Mutating an antibody Fv against a BPSL0761 family protein

The target is a BPSL0761 family protein from the Pseudomonas syringae group, possibly a single domain: MRPPAEWRASTMTTAYERTRSVIETGGFLARISRDKTLPDRVREQARQLLRHYPTAEAVRLAGRCEAIRQVEV

The starting Fv, numbered sequentially along each chain: VH: QVQLKQSGPGLVQPSQSLSITCTVSGFSLTDYDIHWVRQSPGKGLEWLGLIYANGFPDYSPAFISRLSISEDNSKSQVFFKMNSLQADDTAIYFCARDSNNPDDDYLDYWGQGTSVTVSS VL: DIVMTQSQKFMSTTVGDRVSITCKASQNIGSDVAWYQQKPGQSPKLLIYSASSRYTGVPDRFTGSGSGTDFTLTISNMQSEDLADYFCQQDYSGILATFGGGTKLEIK

Folding the sequences together gives this model.
Amino acid sequence: MRPPAEWRASTMTTAYERTRSVIETGGFLARISRDKTLPDRVREQARQLLRHYPTAEAVRLAGRCEAIRQVEV
Amino acid sequence: QVQLKQSGPGLVQPSQSLSITCTVSGFSLTDYDIHWVRQSPGKGLEWLGLIYANGFPDYSPAFISRLSISEDNSKSQVFFKMNSLQADDTAIYFCARDSNNPDDDYLDYWGQGTSVTVSS
Amino acid sequence: DIVMTQSQKFMSTTVGDRVSITCKASQNIGSDVAWYQQKPGQSPKLLIYSASSRYTGVPDRFTGSGSGTDFTLTISNMQSEDLADYFCQQDYSGILATFGGGTKLEIK
Repeated sequence: MRPPAEWRASTMTTAYERTRSVIETGGFLARISRDKTLPDRVREQARQLLRHYPTAEAVRLAGRCEAIRQVEV
Repeated sequence: QVQLKQSGPGLVQPSQSLSITCTVSGFSLTDYDIHWVRQSPGKGLEWLGLIYANGFPDYSPAFISRLSISEDNSKSQVFFKMNSLQADDTAIYFCARDSNNPDDDYLDYWGQGTSVTVSS
Repeated sequence: DIVMTQSQKFMSTTVGDRVSITCKASQNIGSDVAWYQQKPGQSPKLLIYSASSRYTGVPDRFTGSGSGTDFTLTISNMQSEDLADYFCQQDYSGILATFGGGTKLEIK
């Protein structure tokens, strides 16, 4: 069911959409960090962001917790 | 002893899905990336995608719409699934371990290969 | 996209000979080349990484050389067990690992 056109711009992000986004971002950062066709500064920035990035398992667990919280609200 | 052992069916009908399991031993999937590469007479070796040591997959643009790579670290298994197979997907499919070297990506151990034939 | 070209699809040789297999990259990739050996019915086996570094257990008769765009795998004192397909691979652009088309060594 779609809301009226002027209302769709503020659709809330679901826990599942956020989880997928974080997982895809992890893969994207890893790709950037390995691609020597990119400037060294960009590659190093990607490596620094990955240093403390969660594992896919941790991201999925957090997503399940968020999904529970969204239902309770 | 580092080993990668592959399982999965060798004959697939058109439009069906291919599933291959790569079971590793002698190292932890949390420490190494696992790549998937296929080999066919017409196209040679083609890189398909990988799963990073931290569990995130990434895919060749040519396959991203129909390829899924996942893992179960507790079983030391990587799962490869490709949908909508056609005749030109007939190939030998390999899983292979990346070196644990951040500046160099070379594949030091390979599975034995899974020969896949897409029958018409 | 980086293209790796092995211009010779087949090379004839004899045991004891010196064989050189070439691979050309479409752009400067420094030393970011690996070489693989594949025997019939087997999976590829890593021989050389970083253009010239011999992987563990690879006999001294296998030598990698080159940098930039032109790379060579040389087998000195060719043995019968060296009859195989040989592939180069770039690792400069990361996840889009690109392989050469391969060179098959055959007995004359």

All structures and binding effects here are model predictions, not experimental findings.

Round 1. Should light G94D be adopted, the target is predicted to be held more weakly. The glycine only grazes target R34, whereas aspartate forms a salt bridge with target R31 but also presses against the like-charged target D35. Crowding, perhaps with repulsion, seems to outweigh the new bridge. The starting design stays.

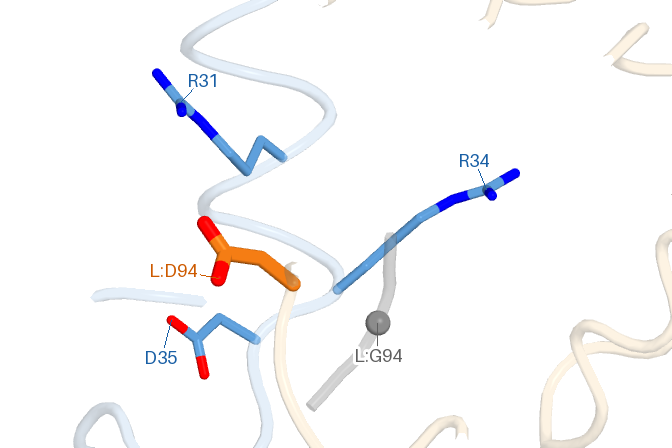
Light G94D beside target R31, R34 and D35, with the old side chain gray, the new one orange and target residues blue. These views use one predicted model apiece and draw its polar contacts as dashes; some don't hold up in repeat predictions, and the text doesn't count them.

Round 2. For the variant with heavy F56Q and light G94W, predicted binding strength shrinks. The phenylalanine lies against target I23, G26, Y53, T55, A56 and V59, a largely nonpolar patch that glutamine leaves for target E24 and G27. Tryptophan settles against target R34, displacing heavy Y52 as its packing partner. Neither mutation can be blamed alone, and both are dropped.

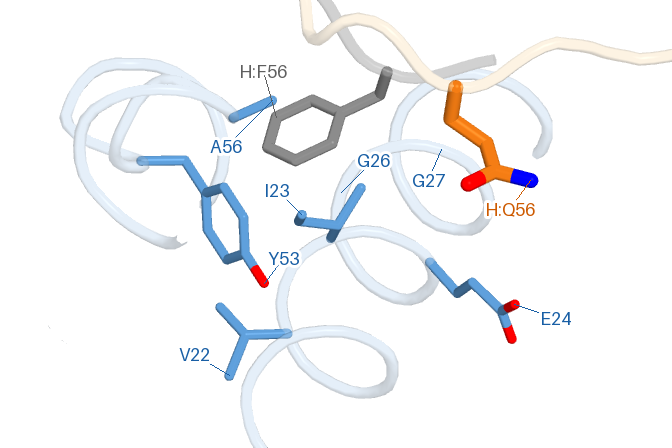
Heavy F56Q with target I23, E24, G26, G27, Y53 and A56.

Round 3. The binder bearing heavy D105N is expected to stick about as well as the best design so far. Removing the charge costs a salt bridge with target R34, which suggests that this bridge contributes little. The mutation is not kept.

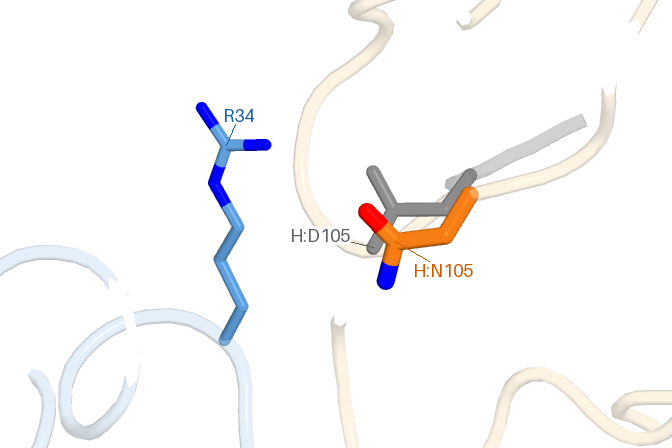
Heavy D105N with target R34.

Round 4. Heavy D105S and light I95P together have a favorable predicted effect. Serine gives up the bridge to target R34 and makes no lasting contact, while proline rests on target R31 as isoleucine did. Proline may stiffen its loop, but the contacts neither explain the gain nor assign it to one mutation. Both are carried forward.

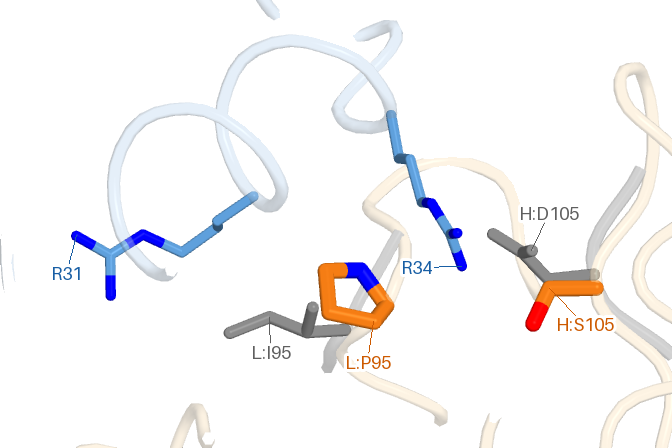
Light I95P and heavy D105S with target R31 and R34.

Round 5. With heavy F56L and light G94N, the target is predicted to be held far more weakly. Leucine keeps target I23 but loses the stretch from target Y53 to A56, so being nonpolar may not be enough. Light G94, which now shares a backbone hydrogen bond with target D35, gives way to an asparagine lying against target R34. Heavy Y52 also loses contacts. The pair is discarded.

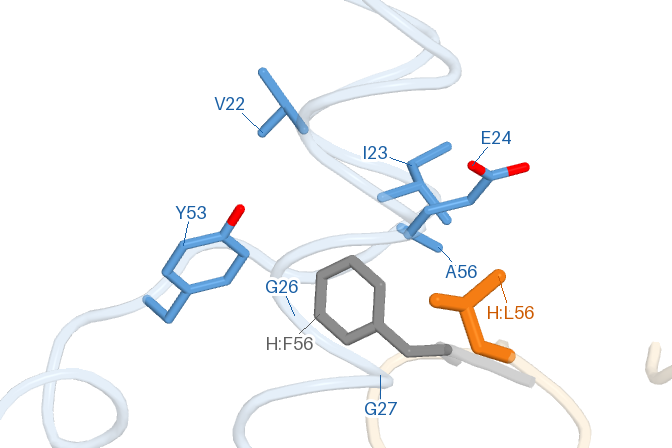
Heavy F56L with target I23, E24, G27, Y53 and A56.

Round 6. For the heavy D103E variant, computed binding strength is about unchanged. Both residues hydrogen-bond to target K36 through their own backbone, which probably makes side-chain length unimportant. Aspartate stays.

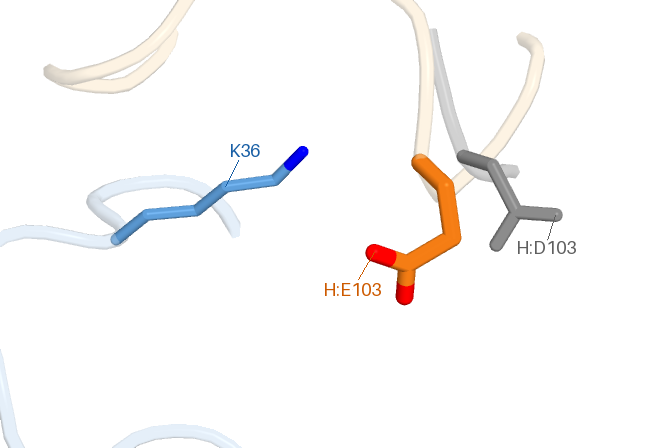
Heavy D103E with target K36.

Round 7. The binder bearing heavy D98N is predicted to stick better than the best design so far. The aspartate formed a salt bridge with target R34 in the starting design but by now only brushes it, as does asparagine. The contacts leave the gain unexplained. The mutation is kept.

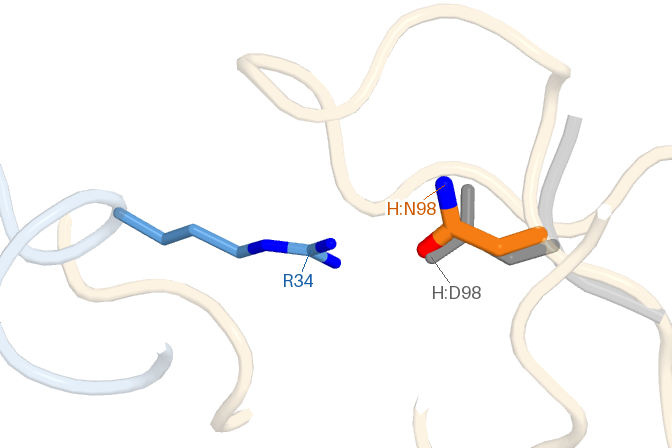
Heavy D98N with target R34.

Round 8. Heavy P57T has a roughly neutral modelled effect. Proline skims target I23 and G27, and threonine skims only the latter, while heavy F56 gains contact with target G27. The position appears peripheral, and proline remains.

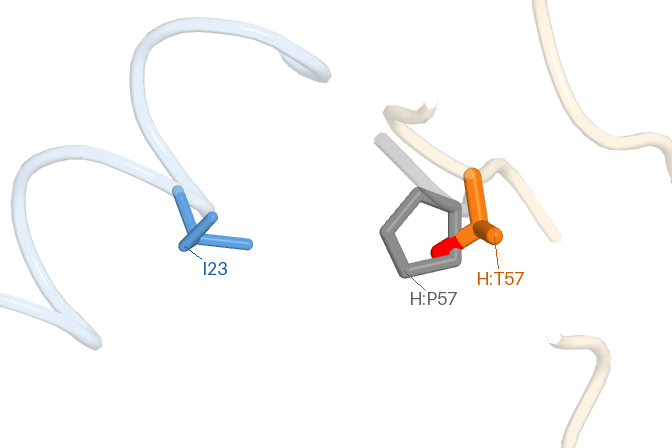
Heavy P57T with target I23.

Round 9. Should heavy G55H be adopted, the predicted grip on the target weakens. Both residues make only glancing contact, but neighboring heavy N54 loses its backbone hydrogen bond with target A56. Glycine allows backbone angles that other residues resist, so it may shape the loop for that bond. It is retained.

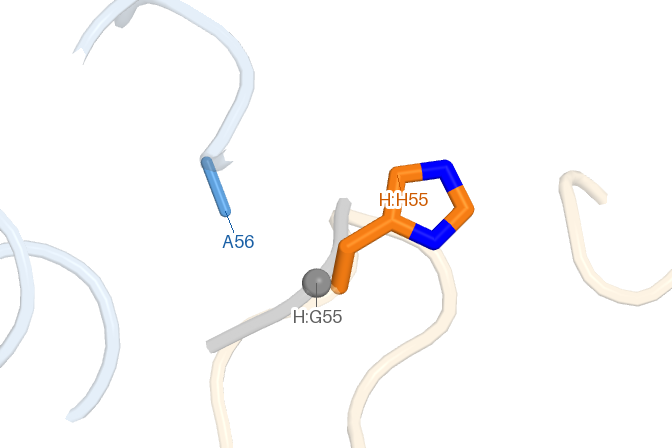
Heavy G55H with target A56.

Round 10. For the variant with heavy Y52V and heavy D103Y, predicted binding strength holds about steady. Heavy Y52 covers target G27, A30 and R34 and hydrogen-bonds to the backbone of target R31, a surface that valine hardly reaches. The new tyrosine lies against target S33 and R47, which aspartate only grazed, and heavy N98 and light P95 pick up target R34. Gains may offset losses, and neither mutation is kept.

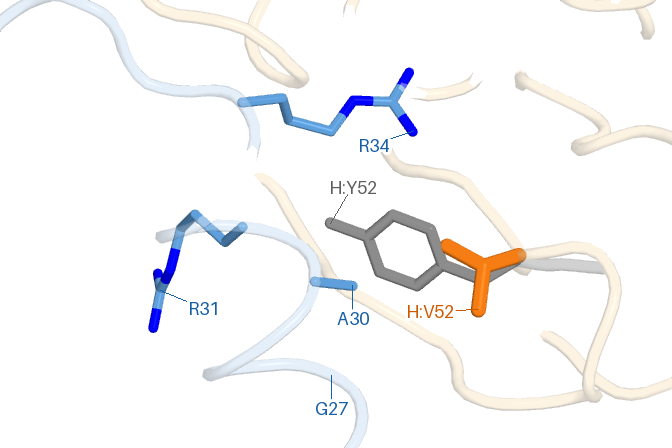
Heavy Y52V with target G27, A30, R31 and R34.

Round 11. The binder bearing heavy N54D is expected to stick far worse than the best design so far. The backbone hydrogen bond with target A56 disappears, and aspartate instead meets target G27 and pairs with target R31 in a shifted pose. Heavy Y52 comes off target A30 and R34. The negative charge seems to favor a new partner at the expense of the wider fit, and the mutation is dropped.

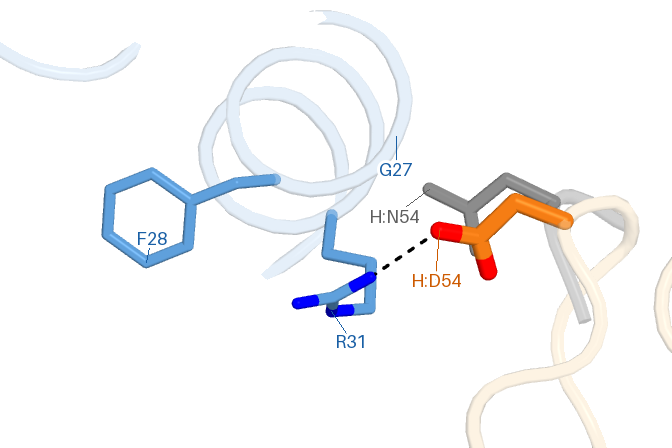
Heavy N54D with target G27, F28 and R31, the old binder laid onto the new pose.

Round 12. Heavy Y52I and light P95E together have an unfavorable computed effect. Of the tyrosine's partners, isoleucine keeps only target A30. Glutamate loses proline's contact with target R31 and, despite its opposite charge, forms no bridge to it. Either loss could matter, and both mutations are set aside.

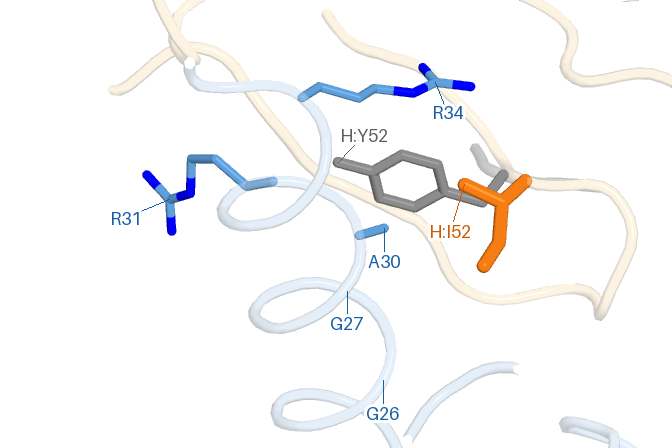
Heavy Y52I with target G27, A30, R31 and R34.

Round 13. With light G94Y, the target is predicted to be held less tightly. Tyrosine leans on target R34 and D35 in place of glycine's backbone hydrogen bond, and the pose moves. Target R34 loses both its salt bridge with heavy D33 and its packing with heavy Y52. Together with round 1, this suggests there is little room for a side chain. Glycine stays.

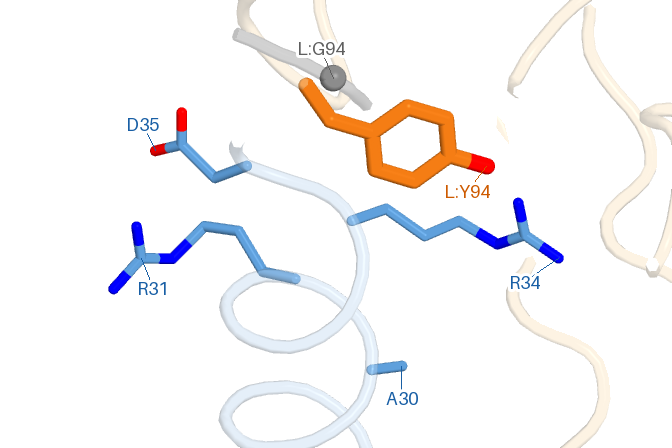
Light G94Y with target A30, R31, R34 and D35.

Round 14. For the heavy Y52E variant, predicted binding strength falls sharply. Glutamate merely grazes target A30, giving up the ring's packing and the hydrogen bond to target R31. A flexible, charged side chain is probably a poor cover for the helix face at target G27 and A30. The mutation is rejected.

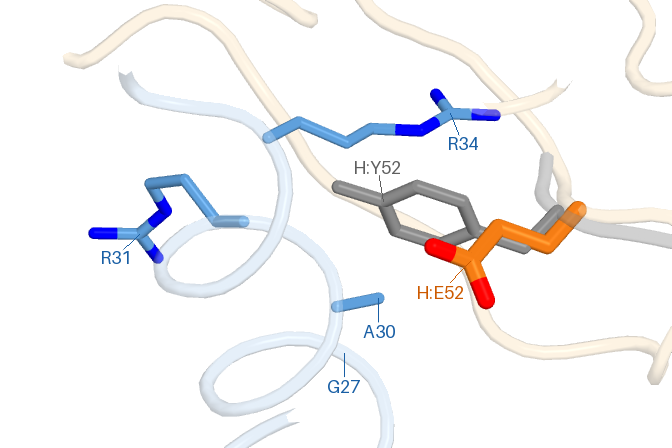
Heavy Y52E with target G27, A30, R31 and R34.

Round 15. The binder bearing heavy F56V is modelled as sticking far worse than the best design so far. Valine reaches target I23 and E24 but loses target G26, Y53, T55 and A56. This lone mutation points to a need for the broad aromatic ring, consistent with rounds 2 and 5. Phenylalanine stays.

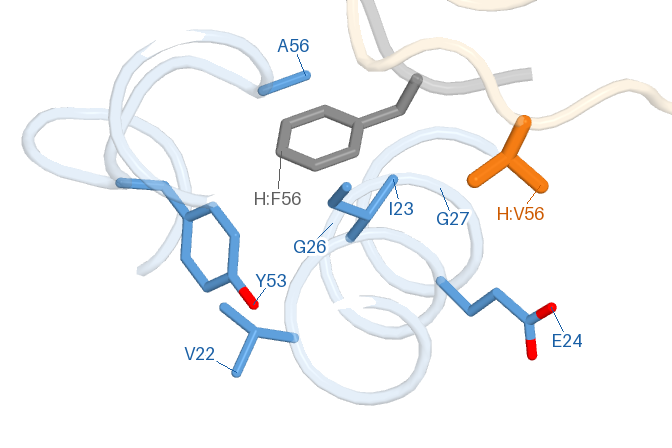
Heavy F56V with target I23, E24, G26, Y53 and A56.

Round 16. Heavy Y52F is predicted to be about neutral for binding. Phenylalanine loses the hydrogen bond to target R31 and the contact with target G27, yet still covers target A30 and R34. Read alongside round 14, this implies that the ring matters more than its hydroxyl. Tyrosine is retained.

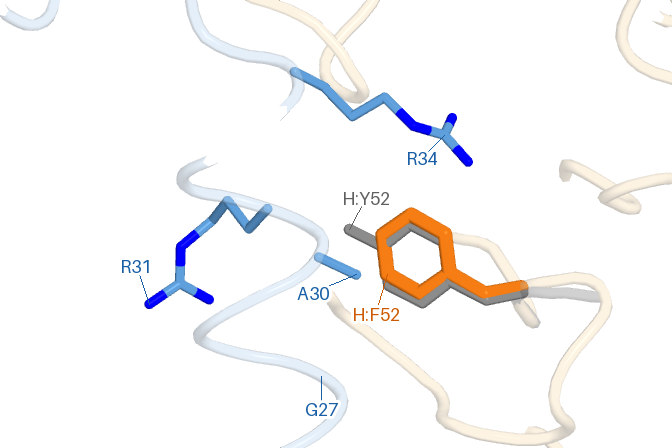
Heavy Y52F with target G27, A30, R31 and R34.

Round 17. Should heavy F56K and heavy D58Q be adopted, the target is expected to be held far more weakly. They replace the ring on the nonpolar patch with a charge and remove the aspartate that pairs with target R31. The variant cannot be placed reliably on the target, so its new contacts are unknown. Neither mutation is kept.

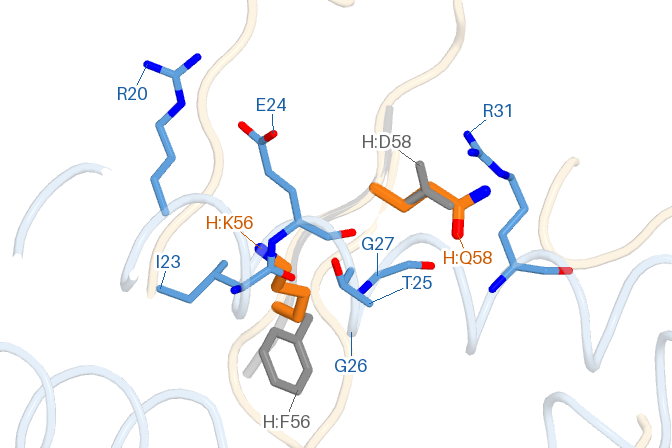
Heavy F56K and D58Q laid onto the earlier design's pose, with target I23, G26, G27 and R31.

Round 18. For the heavy N54K variant, predicted binding strength grows. Lysine preserves the backbone hydrogen bond with target A56 and adds bonds to the backbone of target L50 and Y53, while heavy F56 gains target G27. Carbonyl oxygens at the end of a helix plausibly welcome a long, positive side chain, which would also fit the result with aspartate in round 11. The mutation is kept.

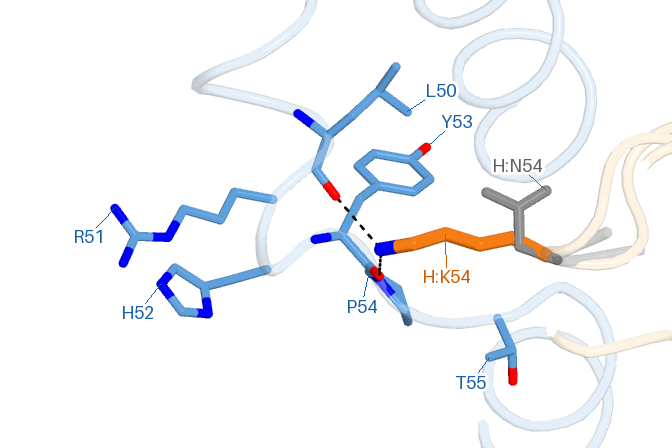
Heavy N54K with target L50, R51, H52 and Y53.

The best design overall carries heavy N54K, D98N and D105S with light I95P, and is predicted to bind far better than the start: VH: QVQLKQSGPGLVQPSQSLSITCTVSGFSLTDYDIHWVRQSPGKGLEWLGLIYAKGFPDYSPAFISRLSISEDNSKSQVFFKMNSLQADDTAIYFCARNSNNPDDSYLDYWGQGTSVTVSS VL: DIVMTQSQKFMSTTVGDRVSITCKASQNIGSDVAWYQQKPGQSPKLLIYSASSRYTGVPDRFTGSGSGTDFTLTISNMQSEDLADYFCQQDYSGPLATFGGGTKLEIK

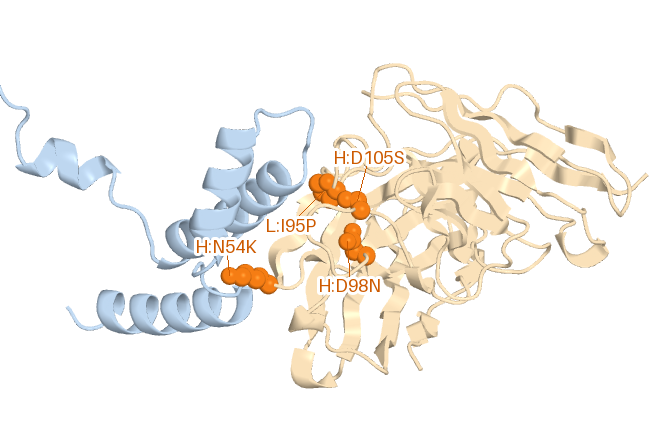
The whole final complex, with the target pale blue, the binder pale orange and side chains that differ from the start as orange spheres.

Against this target, the predictions favor an interface built around the second heavy-chain binding loop. That means phenylalanine at heavy 56 on the nonpolar patch, tyrosine or phenylalanine at heavy 52 over target A30 and R34, lysine at heavy 54 reaching the target backbone, and glycine at heavy 55. They also favor glycine at light 94, beside target D35.

In the final model, heavy D33, heavy D58 and light D32 pair with target R34, R31 and K36 respectively, and light Y92 holds target K36 and T37, though none is tested alone. Not every acid is needed: the predictions prefer asparagine at heavy 98, and serine at heavy 105 together with proline at light 95. They disfavor acids at heavy 52 and 54, nonaromatic replacements at heavy 56, and added side chains at heavy 55 or light 94, even when a new salt bridge comes with the change.